User: The target is a response regulator from Alphaproteobacteria.
Target sequence: MKQTGQSALRVLVIEDETILAMELEDILEDLGHRVVGVAATVPQATQMIETMAHRIDAVVLDANLAGQFASSIADALAARNIPYIVASGYGPDDLRASGFDAPILSKPYHAHEIRDALLTLRRSDAG
Starting nanobody, numbered sequentially along the chain: QVQLQESGGGLVQAGGSLRLSCAASGNTSIISVVGWYRQAPGKEREFVAAITRGGITNYADSVKGRFTISRDNAKNTVYLQMNSLKPEDTAVYYCASRMLNYWGQGTQVTVSS

Co-folded model of the target and the binder:
Amino acid sequence: MKQTGQSALRVLVIEDETILAMELEDILEDLGHRVVGVAATVPQATQMIETMAHRIDAVVLDANLAGQFASSIADALAARNIPYIVASGYGPDDLRASGFDAPILSKPYHAHEIRDALLTLRRSDAG
Amino acid sequence: QVQLQESGGGLVQAGGSLRLSCAASGNTSIISVVGWYRQAPGKEREFVAAITRGGITNYADSVKGRFTISRDNAKNTVYLQMNSLKPEDTAVYYCASRMLNYWGQGTQVTVSS
Repeated sequence: MKQTGQSALRVLVIEDETILAMELEDILEDLGHRVVGVAATVPQATQMIETMAHRIDAVVLDANLAGQFASSIADALAARNIPYIVASGYGPDDLRASGFDAPILSKPYHAHEIRDALLTLRRSDAG
Repeated sequence: QVQLQESGGGLVQAGGSLRLSCAASGNTSIISVVGWYRQAPGKEREFVAAITRGGITNYADSVKGRFTISRDNAKNTVYLQMNSLKPEDTAVYYCASRMLNYWGQGTQVTVSS
């Protein structure tokens, strides 16, 4: 799927489920973005953010890694002004209570929903 | 919409081999990654292997070196070649595409000692 009007983003994917992480990589590449890393755990994601922050334009974050909310990852991203979207089976109210303040995609979701959520991040940066 | 149908399960002795197939039908253009999960009695469903449309593969550590996933895009079919089978491989095997949550109905694999 080709995206119109958005520059290529360097995207970090944070997802512990292997098939879904592979699907996200395919979709992001088809949209013209570059996947700069995939993290399956909170410690792995935290280290990538700390060492690679200047090479990350956006993050696709699964809020539930190994059965726990990944709110510490959201905190680390916010501290560095790295925009992100959340993909989750949790409802939006639960995610807000856990400290996630970002566009939310409920699983299951389509490729166009990822495209549209990423476009929203670009417009928010302009404001 | 997409339908996934597994076949090729059965009873086999330890050390033996089976080949599972996952045939996709319907609007298969929306499917990019197909994989296999398995669920043994009383256990959680676990990832086995997956393959992208372009042929990139991923395997669970417990099956590396024994299982091989492949696909024939012209037939919209993904295969799981299972060699050196162990009783621990006994499970219902499901093929799946996860982003849109398509699942097959499952095929039983039983490995006897």

Expert: Every structure and binding outcome here is predicted rather than measured.

User: The starting nanobody is the incumbent. If the first trial makes R98K and N101P in it, would binding suffer?

Expert: Yes, predicted binding suffers badly, and no reliable pose emerges. In the incumbent's CDR3, Arg98 forms a salt bridge with target Glu17 and packs against Ile19, while Asn101 grazes target Pro108. Lysine may lack the reach, or proline may distort the loop.

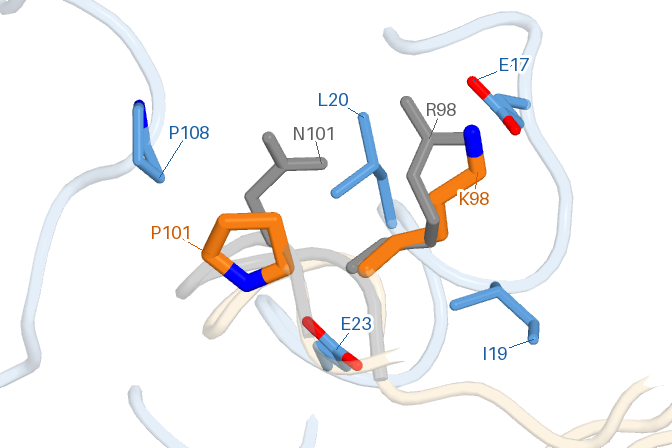
R98K and N101P near target Glu17, Ile19 and Pro108, with old side chains gray, new ones orange and target residues blue. Each close-up shows one of several predicted models, with close polar atoms joined by dashes; the discussion ignores those that don't recur across predictions.

User: What does S32A do to binding?

Expert: Nothing notable; predicted binding holds steady, so Ser32 stays. This CDR1 serine only brushes target Glu23 and Asp26, and alanine rests against Asp26. The hydroxyl seems to contribute little.

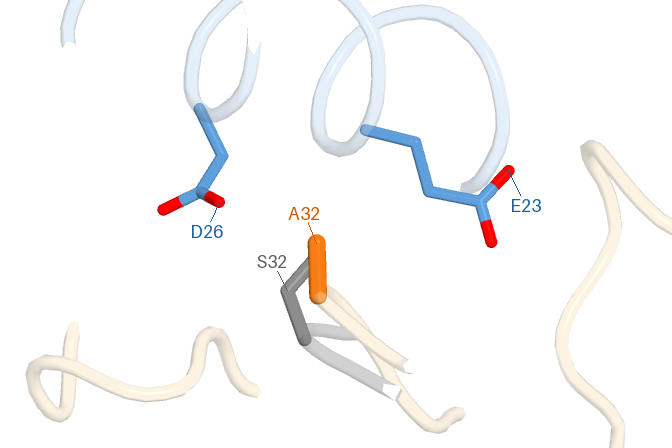
S32A beside target Glu23 and Asp26.

User: Claim: a variant with S32R, S97R, M99T and L100S binds about as well as the incumbent. True or false?

Expert: False; it is predicted to bind worse. Arg32 gains salt bridges to target Asp26 and Asp30, but CDR3 gives up much of its hold. Arg97 loses serine's hydrogen bond to target Glu23, and Ser100 loses leucine's packing on His110. Met99 lay against the target's Leu20, Leu24, Ile27 and Tyr109, whereas threonine reaches only Glu23. The new charge pairs apparently cannot repay those losses.

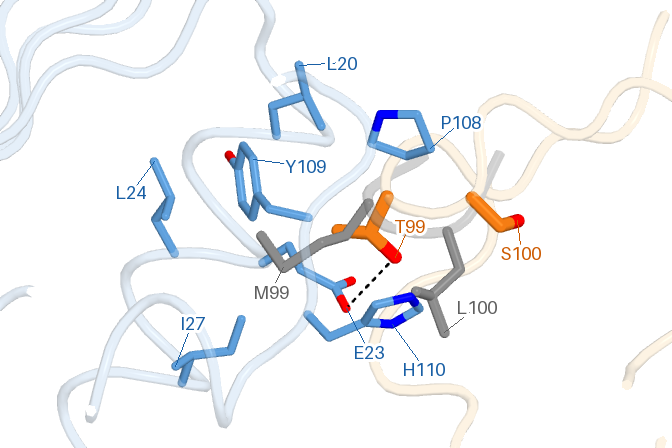
M99T and L100S with target Leu20, Glu23, Leu24, Ile27, Tyr109 and His110.

User: Does a variant with A50L and I51M bind more tightly than the incumbent?

Expert: No; predicted binding is far weaker, with no dependable pose. In CDR2, Ala50 sits against target Ile19 and Met22, while Ile51 hardly reaches Met22. Crowding by leucine is plausible, though the mutations are not separated.

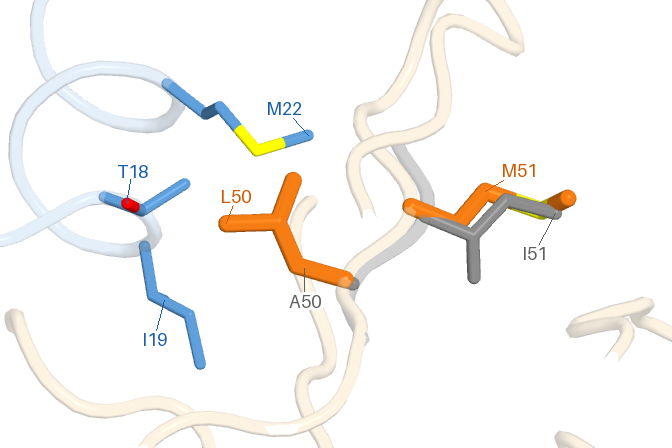
A50L and I51M overlaid on the earlier pose, near target Ile19 and Met22.

User: Does T52S improve binding, or is it a liability?

Expert: It improves predicted binding, and the variant becomes the incumbent. Threonine and serine at this CDR2 position both just skim target Met22 and Asp26, so the contacts do not explain the gain.

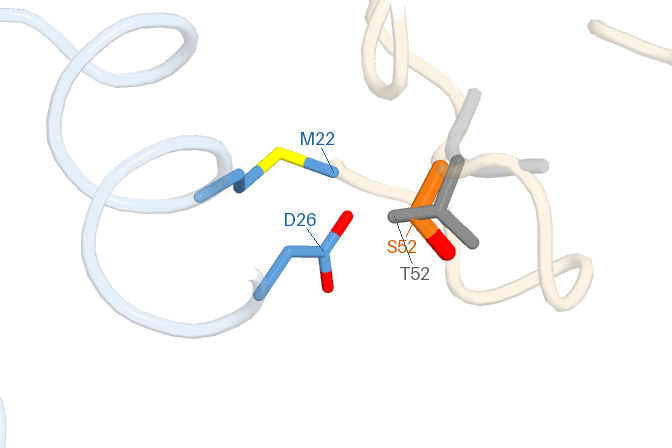
T52S beside target Met22 and Asp26.

User: If A96Y were made, would binding suffer?

Expert: Yes, severely, in the prediction. Either residue only grazes target Ile19, but with tyrosine, binder Ser97 loses its hydrogen bond to target Glu23 and Arg98 loses its salt bridge to Glu17. The bulky ring probably displaces these CDR3 neighbors.

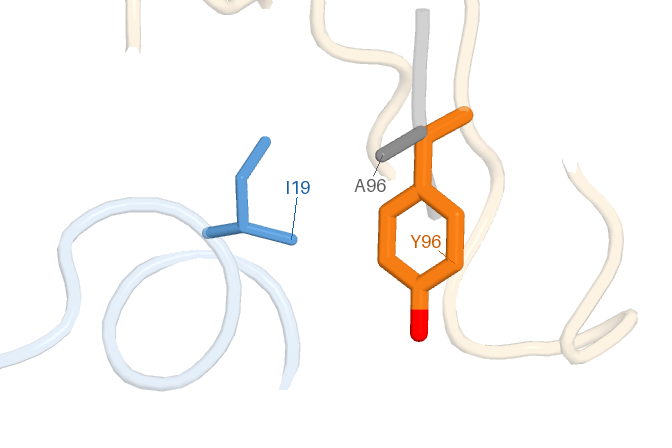
A96Y near target Ile19.

User: What do V33T, G35Q, I51N and N58K together do to binding?

Expert: They greatly weaken predicted binding. In CDR1, Thr33 gains hydrogen bonds to target Asp26 and the Met22 backbone but drops valine's packing on Ile19, while Gln35 reaches Ile19 and Glu23. Asn51 makes no stable contact, and Lys58 shifts from target Thr18 to Ile19. Binder Tyr37, Phe47 and Ala50 each lose packing on this helix, suggesting that the added polar contacts come at the cost of a close fit.

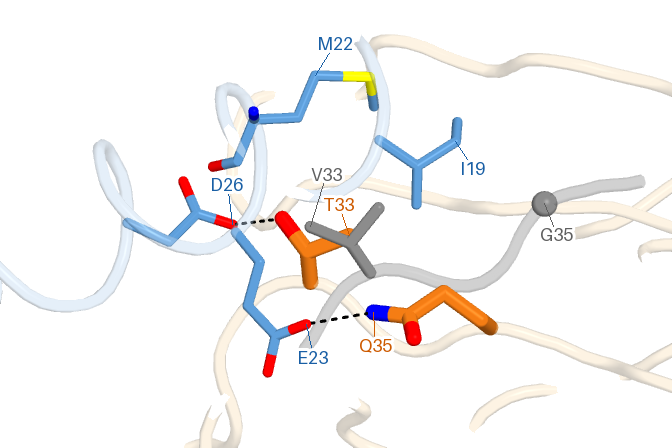
V33T and G35Q with target Ile19, Met22, Glu23 and Asp26.

User: Claim: a variant with I56T and L100E binds about as well as the incumbent. True or false?

Expert: False; it is predicted to bind better and takes over as incumbent. Glu100 keeps leucine's packing on target His110 and adds a hydrogen bond to it, and binder Asn101 settles against target Pro108. Position 56 in CDR2 only skims target Met22 either way. Glutamate is the likelier contributor, though it is not tested alone.

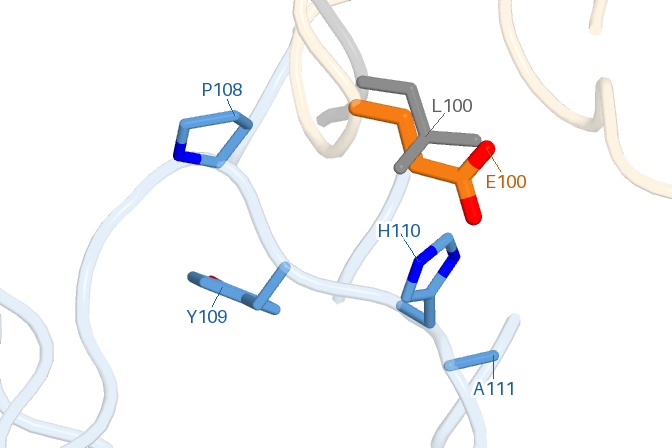
L100E near target Pro108 and His110.

User: Does a variant with V33K and N58D bind more tightly than the incumbent?

Expert: No; predicted binding is much weaker, and no convincing pose forms. Binder Val33 packs against target Ile19, Met22 and Glu23, and Asn58 against Thr18 and Met22. Charges are probably hard to accommodate on this largely nonpolar patch.

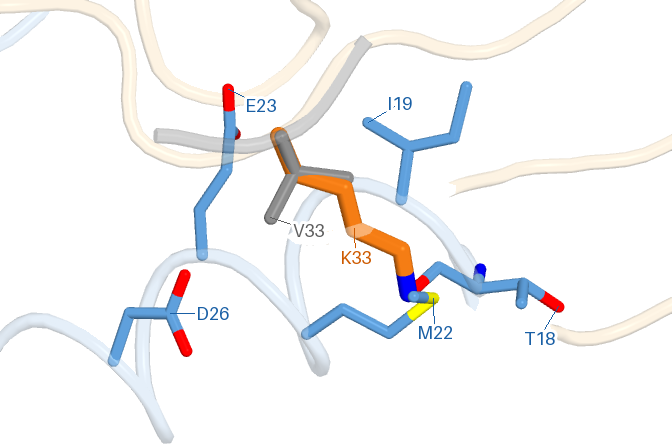
V33K overlaid on the earlier pose, near target Ile19, Met22 and Glu23.

User: Do M99L and N101Y improve binding, or are they a liability?

Expert: They are a major liability in the prediction. Leu99 keeps only target Leu20 from methionine's broad footprint and loses the backbone hydrogen bonds to Glu23 and Tyr109. Tyr101 still packs on target Pro108, but binder Tyr37, Ser97 and Arg98 lose polar links to target Glu17 or Glu23. Branched leucine may fit poorly where flexible methionine lies, although tyrosine could share the blame.

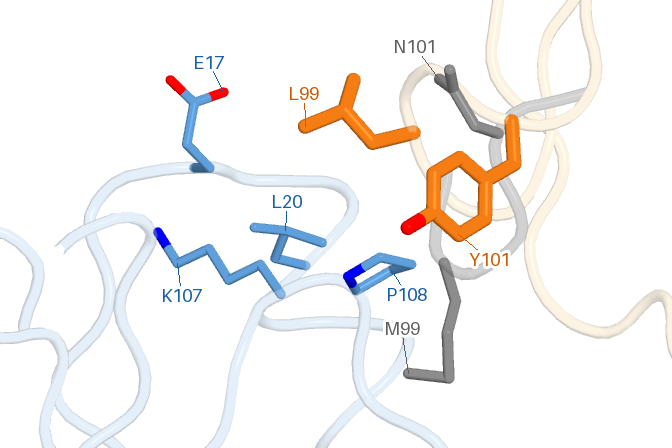
M99L and N101Y near target Leu20 and Pro108, with the old binder overlaid on the new pose.

User: If V33L were made, would binding suffer?

Expert: Yes, predicted binding falls sharply, with no reliable pose. Leucine is nonpolar like valine but longer, so the space against target Ile19, Met22 and Glu23 seems selective for size and shape.

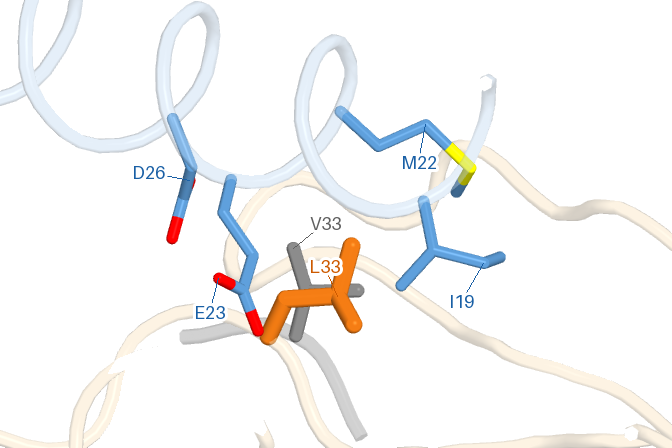
V33L with target Ile19, Met22 and Glu23.

User: What do T57P, R98N, E100G and N101S do to binding?

Expert: They weaken predicted binding greatly. Position 57 has no lasting target contact either way. Asn98 keeps the backbone hydrogen bond to target Glu23 but loses arginine's salt bridge and packing, while Gly100 and Ser101 let go of target His110 and Pro108. Much of CDR3's grip goes at once, so no single mutation can be blamed.

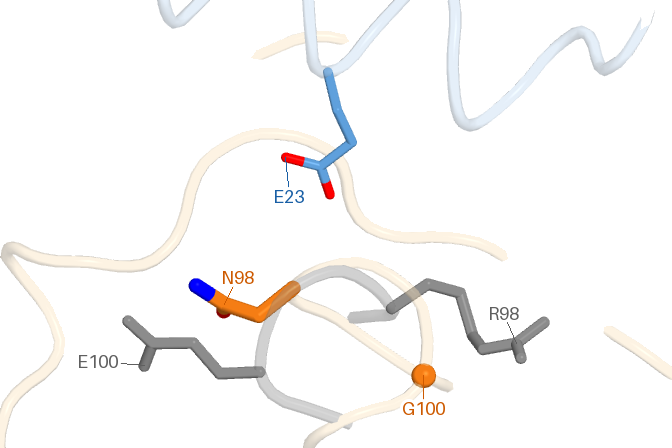
R98N and E100G near target Glu23, with the old binder overlaid on the new pose.

User: Claim: the A50T variant and the incumbent bind about equally. True or false?

Expert: False; the variant is predicted to bind far worse and has no trustworthy pose. Even threonine's modest, branched side chain appears too large where alanine meets target Ile19 and Met22.

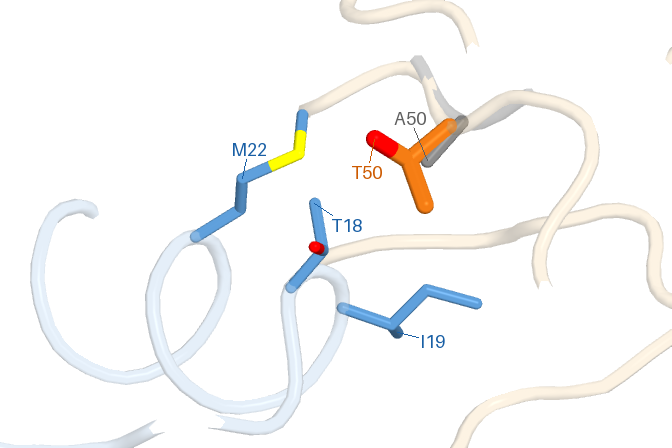
A50T overlaid on the earlier pose, near target Ile19 and Met22.

User: Does the variant with R98N alone bind more tightly than the incumbent?

Expert: No; predicted binding is far weaker. The backbone hydrogen bond to target Glu23 survives, but the Glu17 salt bridge and packing on Ile19 and Leu20 disappear. Binder Tyr37 also loses its hydrogen bond to target Glu17, and binder Glu100 ends up near that same acid, where repulsion is likely.

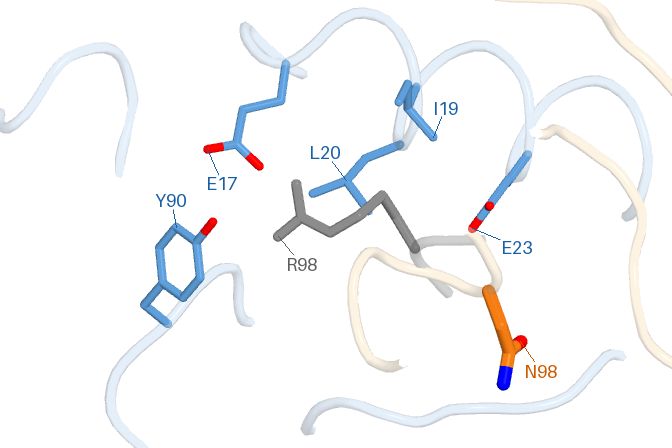
R98N with target Glu17, Ile19, Leu20 and Glu23.

User: Does R98L improve binding, or is it a liability?

Expert: It is a large predicted liability. Leucine preserves packing on target Glu17 and Ile19 and the backbone bond to Glu23, but cannot form the salt bridge and misses Leu20. Binder Ala50 also slips off target Ile19. Together with the asparagine result, this suggests that arginine's charge and length both matter.

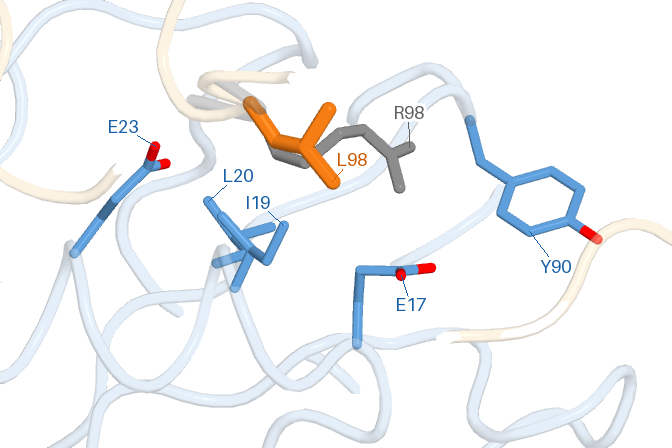
R98L with target Glu17, Ile19, Leu20 and Glu23.

User: If S32Q and A50N were made, would binding suffer?

Expert: Yes, heavily; the prediction finds no credible pose. Binder Ser32 rests on target Asp26, and Ala50 on Ile19 and Met22. Asparagine is the stronger suspect, since it brings bulk and polarity where threonine alone is already poorly tolerated.

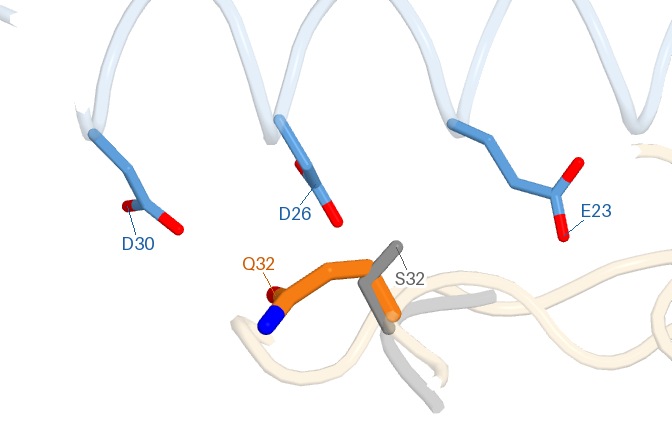
S32Q overlaid on the earlier pose, near target Glu23, Asp26 and Asp30.

User: What do I30Y, S32T, I51Y and N101D do to binding?

Expert: They strengthen predicted binding, giving a new incumbent. Thr32 adds a hydrogen bond to target Asp26 while keeping serine's packing there. Binder Ser52 now bonds to that aspartate too, and Met99 reaches target Ala111. Tyr30 has no stable target contact, Tyr51 only brushes Met22, and Asp101 packs on Pro108 as asparagine did. The hydroxyls around Asp26 may explain the gain, but credit belongs to the set.

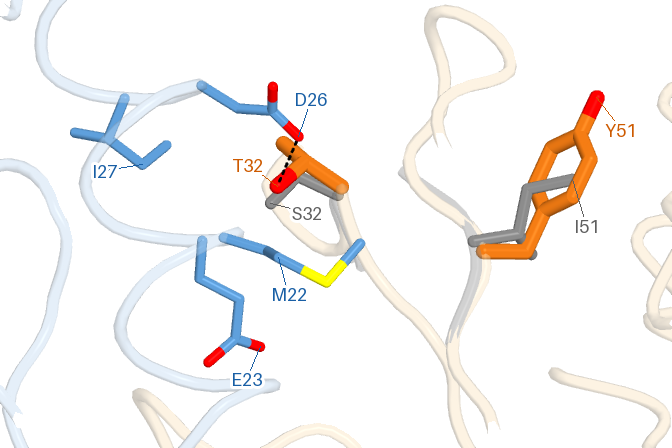
S32T and I51Y near target Met22 and Asp26.

User: Claim: the E100K variant and the incumbent bind about equally. True or false?

Expert: False; the variant is predicted to bind much worse. Lysine still packs against and hydrogen bonds to target His110, and also touches Pro108. However, binder Met99 loses target Ala111, and Asp101 loses Pro108. The charge reversal may unsettle the loop, though these small contact changes do not fully explain the drop.

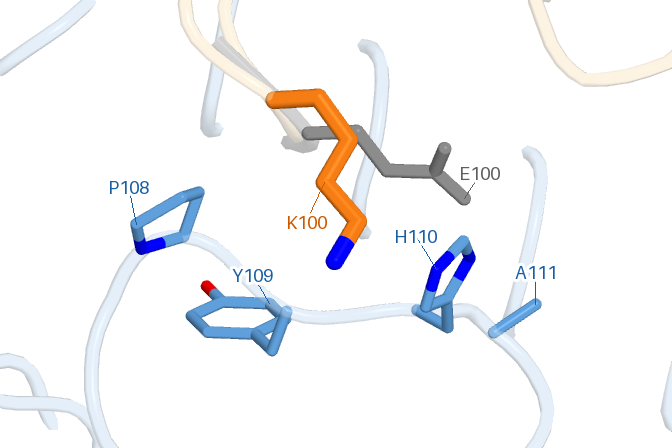
E100K with target Pro108, His110 and Ala111.

User: Does a variant with S52D and S97G bind more tightly than the incumbent?

Expert: No; predicted binding is far weaker, without a reliable pose. Binder Ser52 hydrogen bonds to target Asp26, and Ser97 to Glu23. Aspartate would face a like charge, and glycine has no hydroxyl to offer, so either could be responsible.

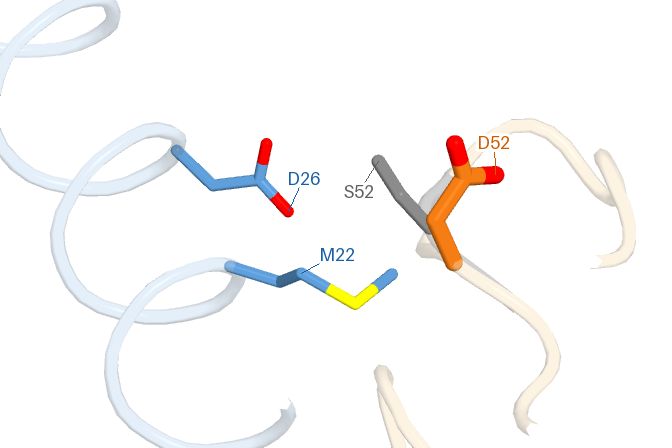
S52D beside target Met22 and Asp26.

User: Which design is best overall?

Expert: The incumbent carrying I30Y, S32T, I51Y, T52S, I56T, L100E and N101D. It is predicted to bind far better than the starting nanobody, with a confidently modelled interface.
Final sequence: QVQLQESGGGLVQAGGSLRLSCAASGNTSYITVVGWYRQAPGKEREFVAAYSRGGTTNYADSVKGRFTISRDNAKNTVYLQMNSLKPEDTAVYYCASRMEDYWGQGTQVTVSS

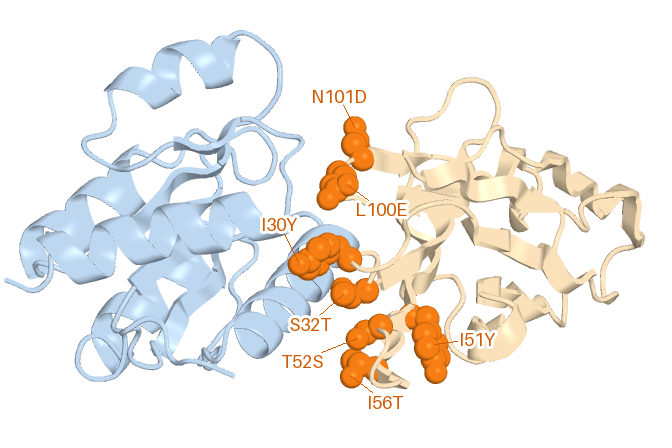
The whole final complex, with the target pale blue, the binder pale orange and side chains that differ from the start as orange spheres.

User: What does this target want from a binder?

Expert: The predictions favor a close fit along the target helix from Thr18 to Asp30. Its Ile19 and Met22 take small nonpolar partners, binder Val33 and Ala50, flanked by Asn58 and the framework's Phe47.

The target's acids favor hydrogen-bond donors and well-placed positive charges. Glu17 pairs with binder Arg98 and Tyr37, Glu23 with binder Ser97, Asp26 with binder Thr32 and Ser52, and Asp30 with binder Arg53.

In CDR3, the predictions also favor long, flexible Met99 across target Leu20, Leu24, Ile27, Tyr109 and Ala111, with Glu100 at target His110 and Asp101 against Pro108.

They disfavor added bulk at binder positions 33, 50 and 96, replacing Arg98, and lysine at 100. Branched residues at 99 and an acid at 52 also look risky, though these appear only alongside other mutations. New polar contacts seem worthwhile only when the existing packing survives.